# Side-chain changes in a minibinder against (S)-ureidoglycine aminohydrolase

The target is a cupin domain-containing (S)-ureidoglycine aminohydrolase protein from Pseudomonadota.

Target sequence: MKTRIWSGASSAPPLPIAETNASKNEDQTMTITAFGKYTAPKSTPITADLDGWKPVAGTPSMKTWIENKTADGKFLTGFWEAMPGTYHVTYKADELIHLFEGKVTLTEDGTGKTAQFSAGDSFQIDAGFVGTWKTEERIRKIFAIRIA

Starting binder sequence: SEFEAELAEALRRVRRARRSSDSPNARAMLSEIEEKLEAIAAGSDGAEELLDEIWDRLLLLAYGSPDEEIPELIALVIRMRREARRRRERRRAQ

Co-folded model of the target and the binder:
Amino acid sequence: MKTRIWSGASSAPPLPIAETNASKNEDQTMTITAFGKYTAPKSTPITADLDGWKPVAGTPSMKTWIENKTADGKFLTGFWEAMPGTYHVTYKADELIHLFEGKVTLTEDGTGKTAQFSAGDSFQIDAGFVGTWKTEERIRKIFAIRIA
Amino acid sequence: SEFEAELAEALRRVRRARRSSDSPNARAMLSEIEEKLEAIAAGSDGAEELLDEIWDRLLLLAYGSPDEEIPELIALVIRMRREARRRRERRRAQ
Repeated sequence: MKTRIWSGASSAPPLPIAETNASKNEDQTMTITAFGKYTAPKSTPITADLDGWKPVAGTPSMKTWIENKTADGKFLTGFWEAMPGTYHVTYKADELIHLFEGKVTLTEDGTGKTAQFSAGDSFQIDAGFVGTWKTEERIRKIFAIRIA
Repeated sequence: SEFEAELAEALRRVRRARRSSDSPNARAMLSEIEEKLEAIAAGSDGAEELLDEIWDRLLLLAYGSPDEEIPELIALVIRMRREARRRRERRRAQ
């Protein structure tokens, strides 16, 4: 069985110098990446369901905009949209979330504990969460994911 | 050239990863990656942008599934994107 850990790419050596500016922003004054407005993200979205996300009720769908990634690949940030429906999810990384719009109910497998969040809420899901993500109202969020 | 060799290797690796995956979502995303690599091989405009899109998808796969092909693919894509940028910059300088 191959390892399930991201360990062979972007392992923490010093980064090569050759490409010092952010790939999606050519401003040279600071290392800053502008994402734009969550209602009109700058990048092209990925429309496939993420690995680890399995539809279990309704007809959920998602869009993922990767707005920035660090050169080592360990910090990934962007926007996400989800339509009503329920996924079963397995989290293998920590994710910080702020909801611009929508409503979600998270239910943990085994315990049955629930948490609900709506527009204006911020929360974090830690690696190891296994449960359901029920989108009750269309979600638009900003996210940050970090791999240890 | 080195770029074309790395592209052929990336295609072999993505096809192998897709065949060995038991995750429908991972297979779908690997198919998107394969299509983008094939477009680059066919001479499509914007190789640097396509490689950036491939890199994003590989990172998302890395978060969800530990396949040994993914780190090797990322390494290839980073090198190919660097070369694609260098080629674009040379064309602009002419």

All structures and binding outcomes here are computational predictions, not laboratory measurements.

## The third helix and its neighbours

The first mutant combines p.Ala62Val in the binder's third helix with p.Pro71Phe in its fourth. Neither original residue touches the target steadily. Relative to the starting design, which serves as the reference, the pair is predicted to be harmful. Both new side chains only graze target Ile147, and the binder shifts, bringing its Leu60 against target Ile46. The added hydrophobic bulk seems to find little to grip.

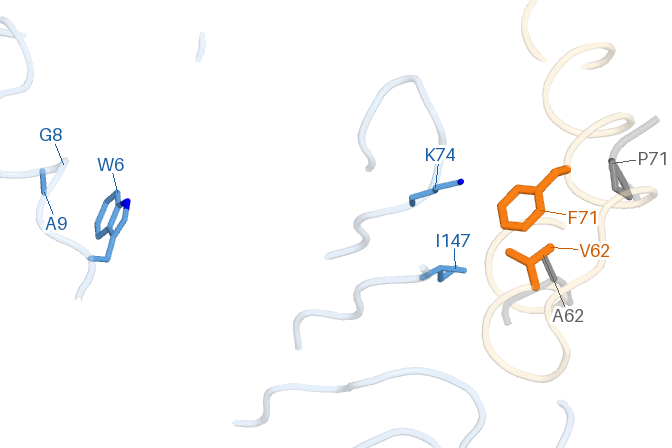
The changes p.Pro71Phe and p.Ala62Val near target Ile147, with old side chains in gray, new ones in orange and target residues in blue. In every panel, a dashed line is a polar contact in that particular model; the discussion ignores those that don't recur across predictions.

Next, p.Leu59Gly removes a third-helix side chain that rests on target Lys69, Gly73 and Leu76, while p.Pro66Leu alters a loop residue with no stable contact. This mutant is predicted to be very harmful. Leu66 reaches target Thr90 and Lys92, but Gly59 hardly meets the surface, and the displaced binder loses the hold of its Asn25 on target Asp49 and Leu50. Glycine probably leaves a hydrophobic gap and may also weaken the helix.

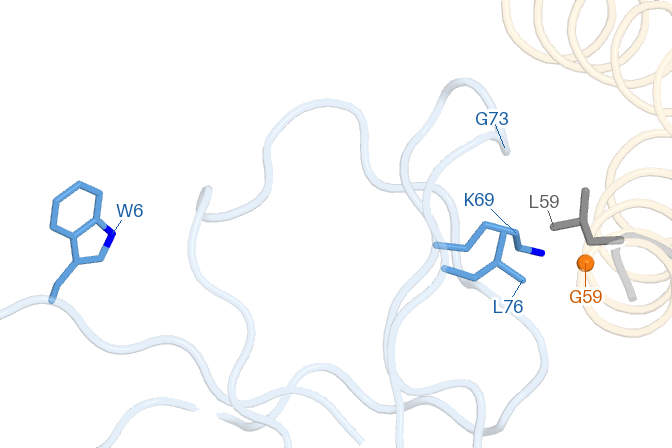
The change p.Leu59Gly with target Lys69, Gly73 and Leu76.

In the second helix, p.Ala26Arg replaces a residue that brushes target Asp51; it is paired with p.Asp52Tyr, at a third-helix residue that forms a salt bridge with target Lys69. Together they are predicted to be strongly harmful. Arg26 gains a salt bridge with Asp51, but Tyr52 merely leans on Lys69, and binder Asn25 slips off target Leu50. The new charge pair apparently cannot make up for the lost one and the altered fit.

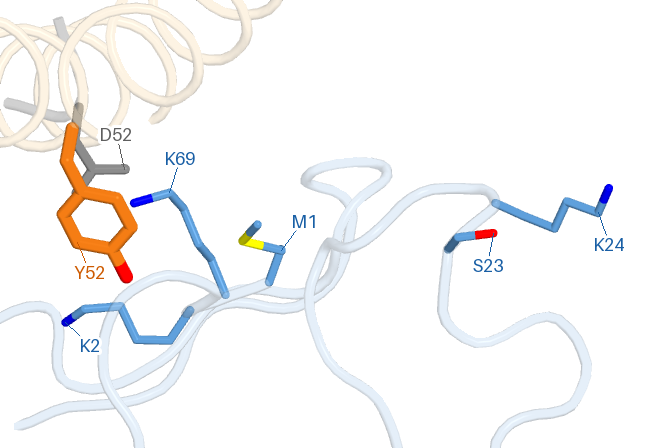
The change p.Asp52Tyr beside target Lys69.

Another mutant carries p.Asp56Ser, p.Leu59Phe and p.Arg88Ile. Binder Asp56 lies against target Ile66 and forms a second salt bridge with Lys69, Leu59 covers target Lys69, Gly73 and Leu76, and Arg88 has no steady partner. The predicted effect is again very harmful. Ser56 offers Lys69 a hydrogen bond without a charge, while Phe59 leaves that lysine for target residues 73 to 76 and Ile147. Binder Asn25 once more loses its packing on target Leu50. Weaker charge pairing and a ring that reseats the helix are both plausible causes.

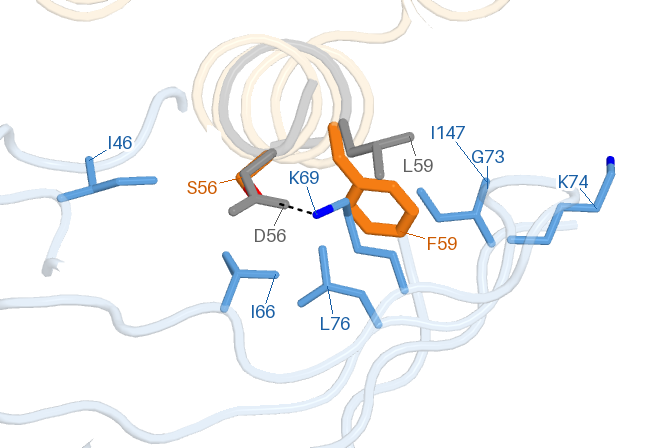
The changes p.Leu59Phe and p.Asp56Ser among target Ile66, Lys69, Gly73, Leu76 and Ile147.

## Around the target's Asp51 loop

The change p.Ser65Thr affects a binder loop residue that only skims target Asp51, and comes with p.Glu2Tyr at a first-helix position without contacts. The pair is predicted to be helpful and becomes the reference. Thr65 hydrogen-bonds to Asp51 through both backbone and side chain, whereas Tyr2 stays clear of the target. Threonine's branching may hold these donors toward the carboxylate, although the two changes are not tested separately.

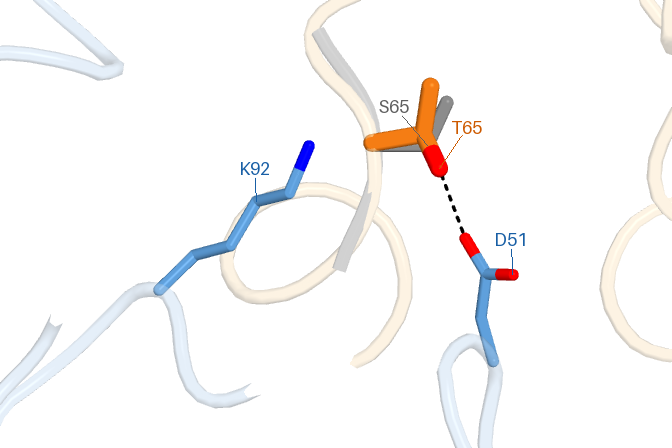
The change p.Ser65Thr with target Asp51 and Lys92.

To this design are added p.Arg18Lys, p.Tyr63Ala and p.Gly64Ala. Arg18 makes no steady contact. At the end of the third helix, Tyr63 lies on target Leu76, Ile145 and Ile147 and hydrogen-bonds to the Gly73 backbone, while Gly64 grazes target Asp51 and Lys92. The combination is predicted to be helpful, and all three changes are carried forward. Ala63 keeps only Ile147, Ala64 settles against Asp51, and Lys18 remains free. As the binder moves, its Leu59 reaches Ile147 and its Thr65 loses the backbone bond to Asp51. Removing the ring may let the helix seat better despite the contacts given up.

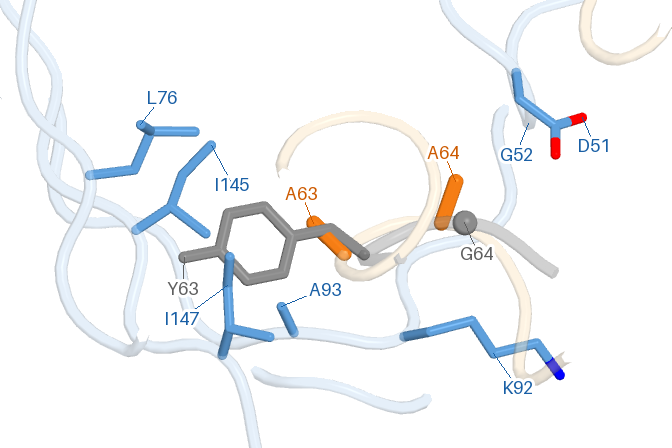
The changes p.Tyr63Ala and p.Gly64Ala with target Asp51, Leu76, Lys92, Ile145 and Ile147.

Binder Ala26 now presses on target Asp51, and Leu61 touches it lightly. Introducing p.Ala26Asp and p.Leu61Tyr is predicted to be severely harmful. No reliable bound arrangement emerges, so there are no new contacts to read. Repulsion between Asp26 and the target's carboxylate is a reasonable guess, as is crowding by the tyrosine.

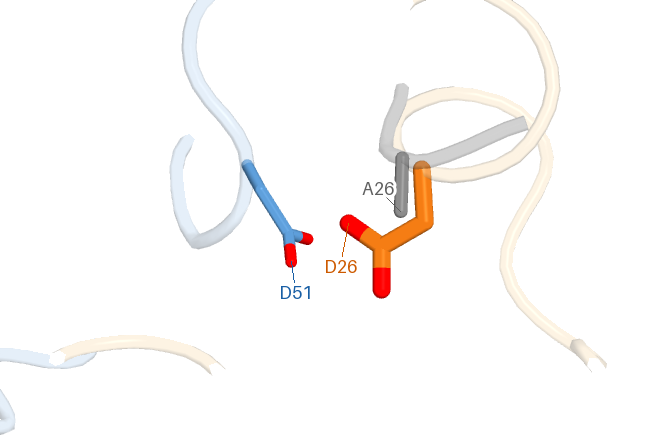
The change p.Ala26Asp beside target Asp51, with the mutant laid onto the reference's pose.

## The target's Lys69 edge and the adjoining surface

Binder Trp55, in the third helix, rests on target Lys69. The next mutant joins p.Trp55Phe with p.Arg87Asp, at a fourth-helix position that has no stable contact. It is predicted to be helpful and takes over as the reference. Phe55 covers both Lys69 and target Gly73, while Asp87 touches nothing steadily. Binder Leu60 gains target Thr64, Ile78 gains target Asp72, and Ala63 trades its packing on Ile147 for a hydrogen bond between its backbone and that of target Lys92. Binder Thr65 lets go of Asp51. The smaller ring probably allows a closer fit along this edge.

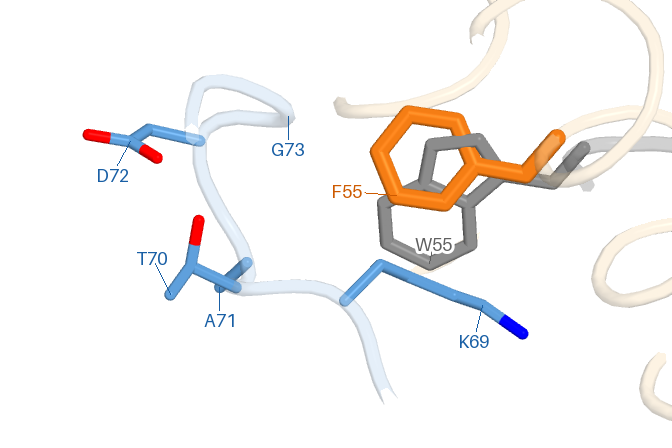
The change p.Trp55Phe beside target residues Lys69 to Gly73.

The changes p.Phe55Gln, p.Leu60Ala and p.Ile78Asn come together. Phe55 lies on target Lys69 and Gly73, Leu60 on target Leu50, Thr64, Ile66 and Leu76, and Ile78 on target Asp72. The result is predicted to be very harmful. Gln55 retains only Lys69, Ala60 scarcely reaches the surface, and Asn78 disengages. The binder slides, bringing its Met29 onto target Ile46 and Leu50 but breaking the salt bridge from its Asp52. The loss of so much nonpolar packing is the likely cause.

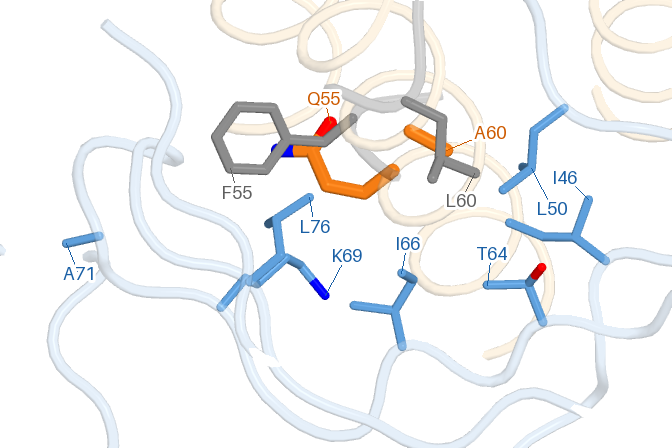
The changes p.Leu60Ala and p.Phe55Gln with target Leu50, Thr64, Ile66, Lys69 and Leu76.

In the following mutant, p.Ala64Val enlarges a residue seated on target Asp51, and p.Arg81Gln removes a positive charge close to target Lys69. This pair is predicted to be strongly harmful. Val64 still meets Asp51, Gln81 has no contact, and binder Thr65 regains a hydrogen bond to Asp51, but the binder shifts and its Asn25 comes off target Leu50. Since relieving charge repulsion would ordinarily help, the branched valine is the more likely source of strain.

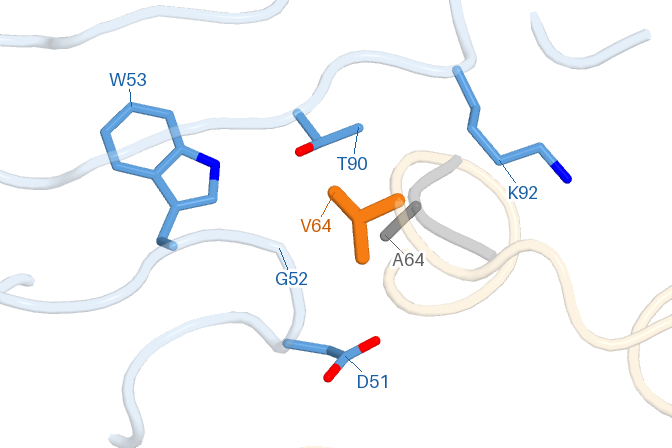
The change p.Ala64Val with target Asp51, Gly52, Trp53 and Lys92.

The change p.Phe55Trp restores the larger ring where Phe55 covers target Lys69 and Gly73, and p.Arg57Tyr replaces a residue lying on target Ile46. The prediction is that this mutant is harmful. Tyr57 keeps Ile46, but Trp55 touches only Lys69. Binder Ala63 returns to target Ile147 and loses its backbone bond, and Ile78 leaves target Asp72. This reverses much of the earlier rearrangement, supporting a preference for phenylalanine, though Tyr57 may contribute.

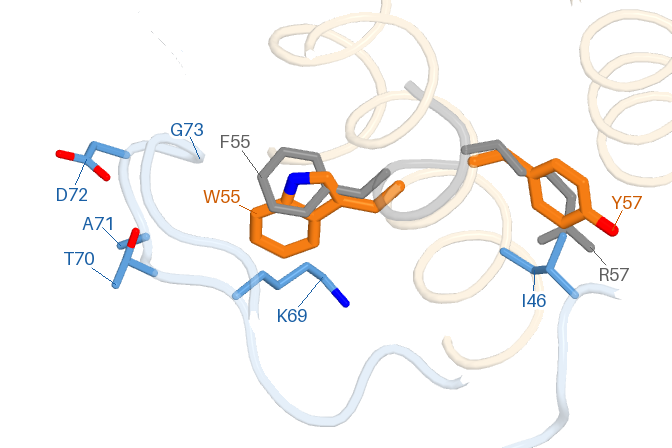
The changes p.Phe55Trp and p.Arg57Tyr with target Ile46 and residues Lys69 to Gly73.

## The periphery and the face of the third helix

The changes p.Glu4Asp, p.Ser21Thr and p.Arg92Glu fall in the binder's first helix, a loop and the fourth helix, all without steady contacts. They are predicted to be harmless, bringing no clear gain, and the reference stays. None of the new residues engages the target, which probably explains why even a charge reversal is tolerated.

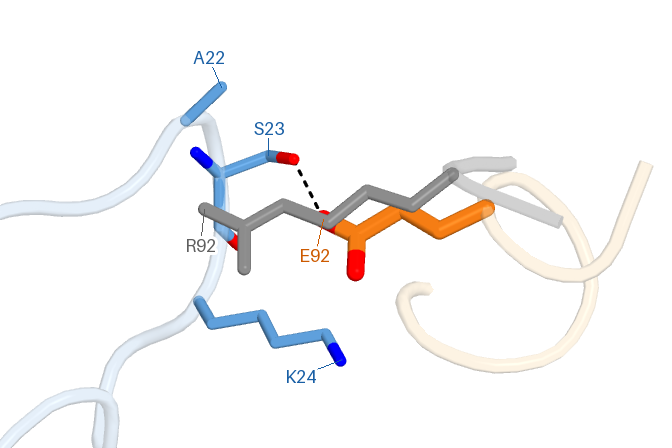
The change p.Arg92Glu with target Ala22, Ser23 and Lys24.

The next mutant carries p.Ser23Asn, p.Asp56Trp and p.Leu59His. Ser23 hydrogen-bonds to target Asp51, Asp56 touches target Ile66 and pairs with Lys69, and Leu59 sits on target Lys69, Gly73 and Leu76. The set is predicted to be severely harmful, and the binder finds no dependable placement. Exchanging a salt bridge for a bulky ring while putting a polar residue on a nonpolar patch could explain this, but the changes cannot be separated.

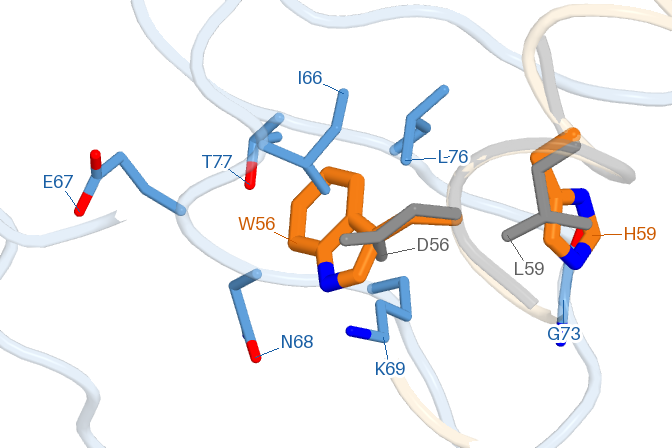
The changes p.Leu59His and p.Asp56Trp with target Ile66, Lys69, Gly73 and Leu76, the mutant laid onto the reference's pose.

Binder Arg57 lies on target Ile46, and Ala63 makes its backbone bond with target Lys92. A very harmful effect is predicted for p.Arg57Leu with p.Ala63Phe. Leu57 nearly loses Ile46, while Phe63 keeps the bond and spreads over target Trp53, Tyr91, Ala93 and Ile145. The binder moves, and its Asn25 loses the hydrogen bonds to the backbone of target Leu50 and Trp53. The ring seems to gain local packing at the expense of that anchor.

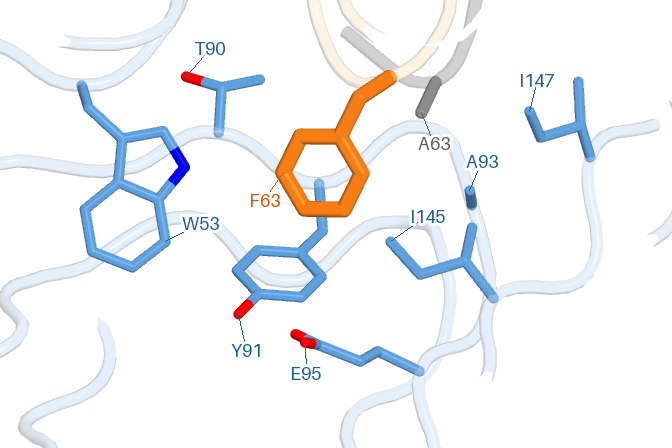
The change p.Ala63Phe among target Trp53, Tyr91, Ala93, Ile145 and Ile147.

With p.Ala26Glu and p.Leu59Phe, the residues replaced are the alanine against target Asp51 and the leucine over target Lys69, Gly73 and Leu76. This mutant is predicted to be severely harmful and yields no trustworthy complex. Charge repulsion at 26 and excess bulk at 59 are both possible. Because arginine at 26 also appears in a harmful mutant, size may matter there as well as charge.

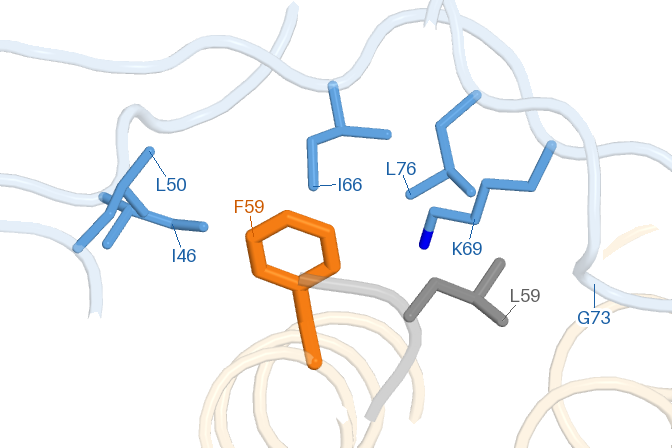
The change p.Leu59Phe with target Ile66, Lys69, Gly73 and Leu76.

The change p.Ser21Thr, at a loop position without contacts, returns alongside p.Ala64Gly, which removes the methyl group resting on target Asp51. The pair is predicted to be harmless but no improvement, so it is not kept. Gly64 only brushes Asp51 and target Lys92, while binder Thr65 recovers both hydrogen bonds to Asp51. These effects may offset one another, suggesting that either small residue suits position 64.

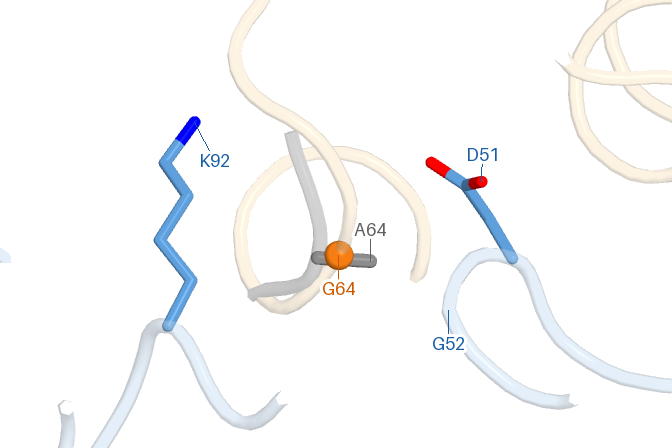
The change p.Ala64Gly with target Asp51, Gly52 and Lys92.

The changes p.Leu59Ile and p.Ala63Val alter the leucine on target Lys69, Gly73 and Leu76 and the alanine bonded to the target Lys92 backbone. They are predicted to be harmful. Both positions keep their partners, and Val63 adds target Ile145 and Ile147, although binder Leu60 loses target Thr64. The contacts do not readily explain the outcome; side chains branched next to the backbone may simply suit this helix less well.

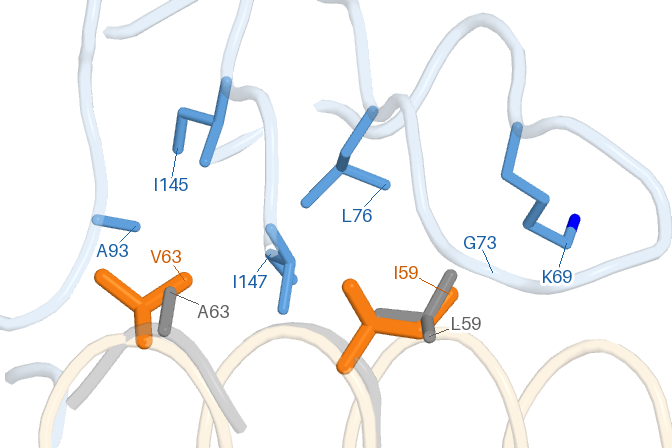
The changes p.Leu59Ile and p.Ala63Val with target Lys69, Gly73, Leu76, Ile145 and Ile147.

## The interface as a whole

The best design is the reference established by p.Trp55Phe and p.Arg87Asp, which also carries p.Glu2Tyr, p.Arg18Lys, p.Tyr63Ala, p.Gly64Ala and p.Ser65Thr. It is predicted to bind far better than the starting design, and its interface is modelled with confidence.

Final binder sequence: SYFEAELAEALRRVRRAKRSSDSPNARAMLSEIEEKLEAIAAGSDGAEELLDEIFDRLLLLAAATPDEEIPELIALVIRMRREARRDRERRRAQ

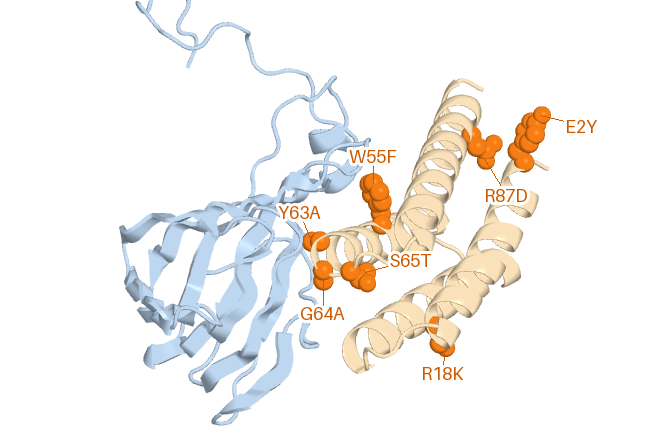
The final complex, with the target in pale blue, the binder in pale orange and side chains that differ from the start as orange spheres.

Because the changes come in groups, preferences at single positions remain inferences. The predictions favor a third helix with leucines at 59 and 60, lying on the target strands around Ile66, Lys69 and Leu76 and on Leu50 in the nearby loop. They favor aspartates at binder positions 52 and 56 to pair with target Lys69, and phenylalanine at 55 to cover it and Gly73. Binder Arg57 on target Ile46 and Ile78 on target Asp72 line the edges.

At the target's Asp51 loop, the favored binder residues are small or able to hydrogen-bond: Ser23, Asn25, Ala26, and alanine or glycine at 64. Threonine at 65 accompanies a predicted gain, though its bonds come and go. Alanine is preferred at 63, where the backbone meets target Lys92.

The predictions argue against long or charged residues at 26, added bulk at 63 and 64, replacing either central leucine, and giving up the salt bridges to target Lys69. Above all, they disfavor new contacts that come at the cost of binder Asn25's hold on target Leu50, a loss seen repeatedly in the most harmful mutants.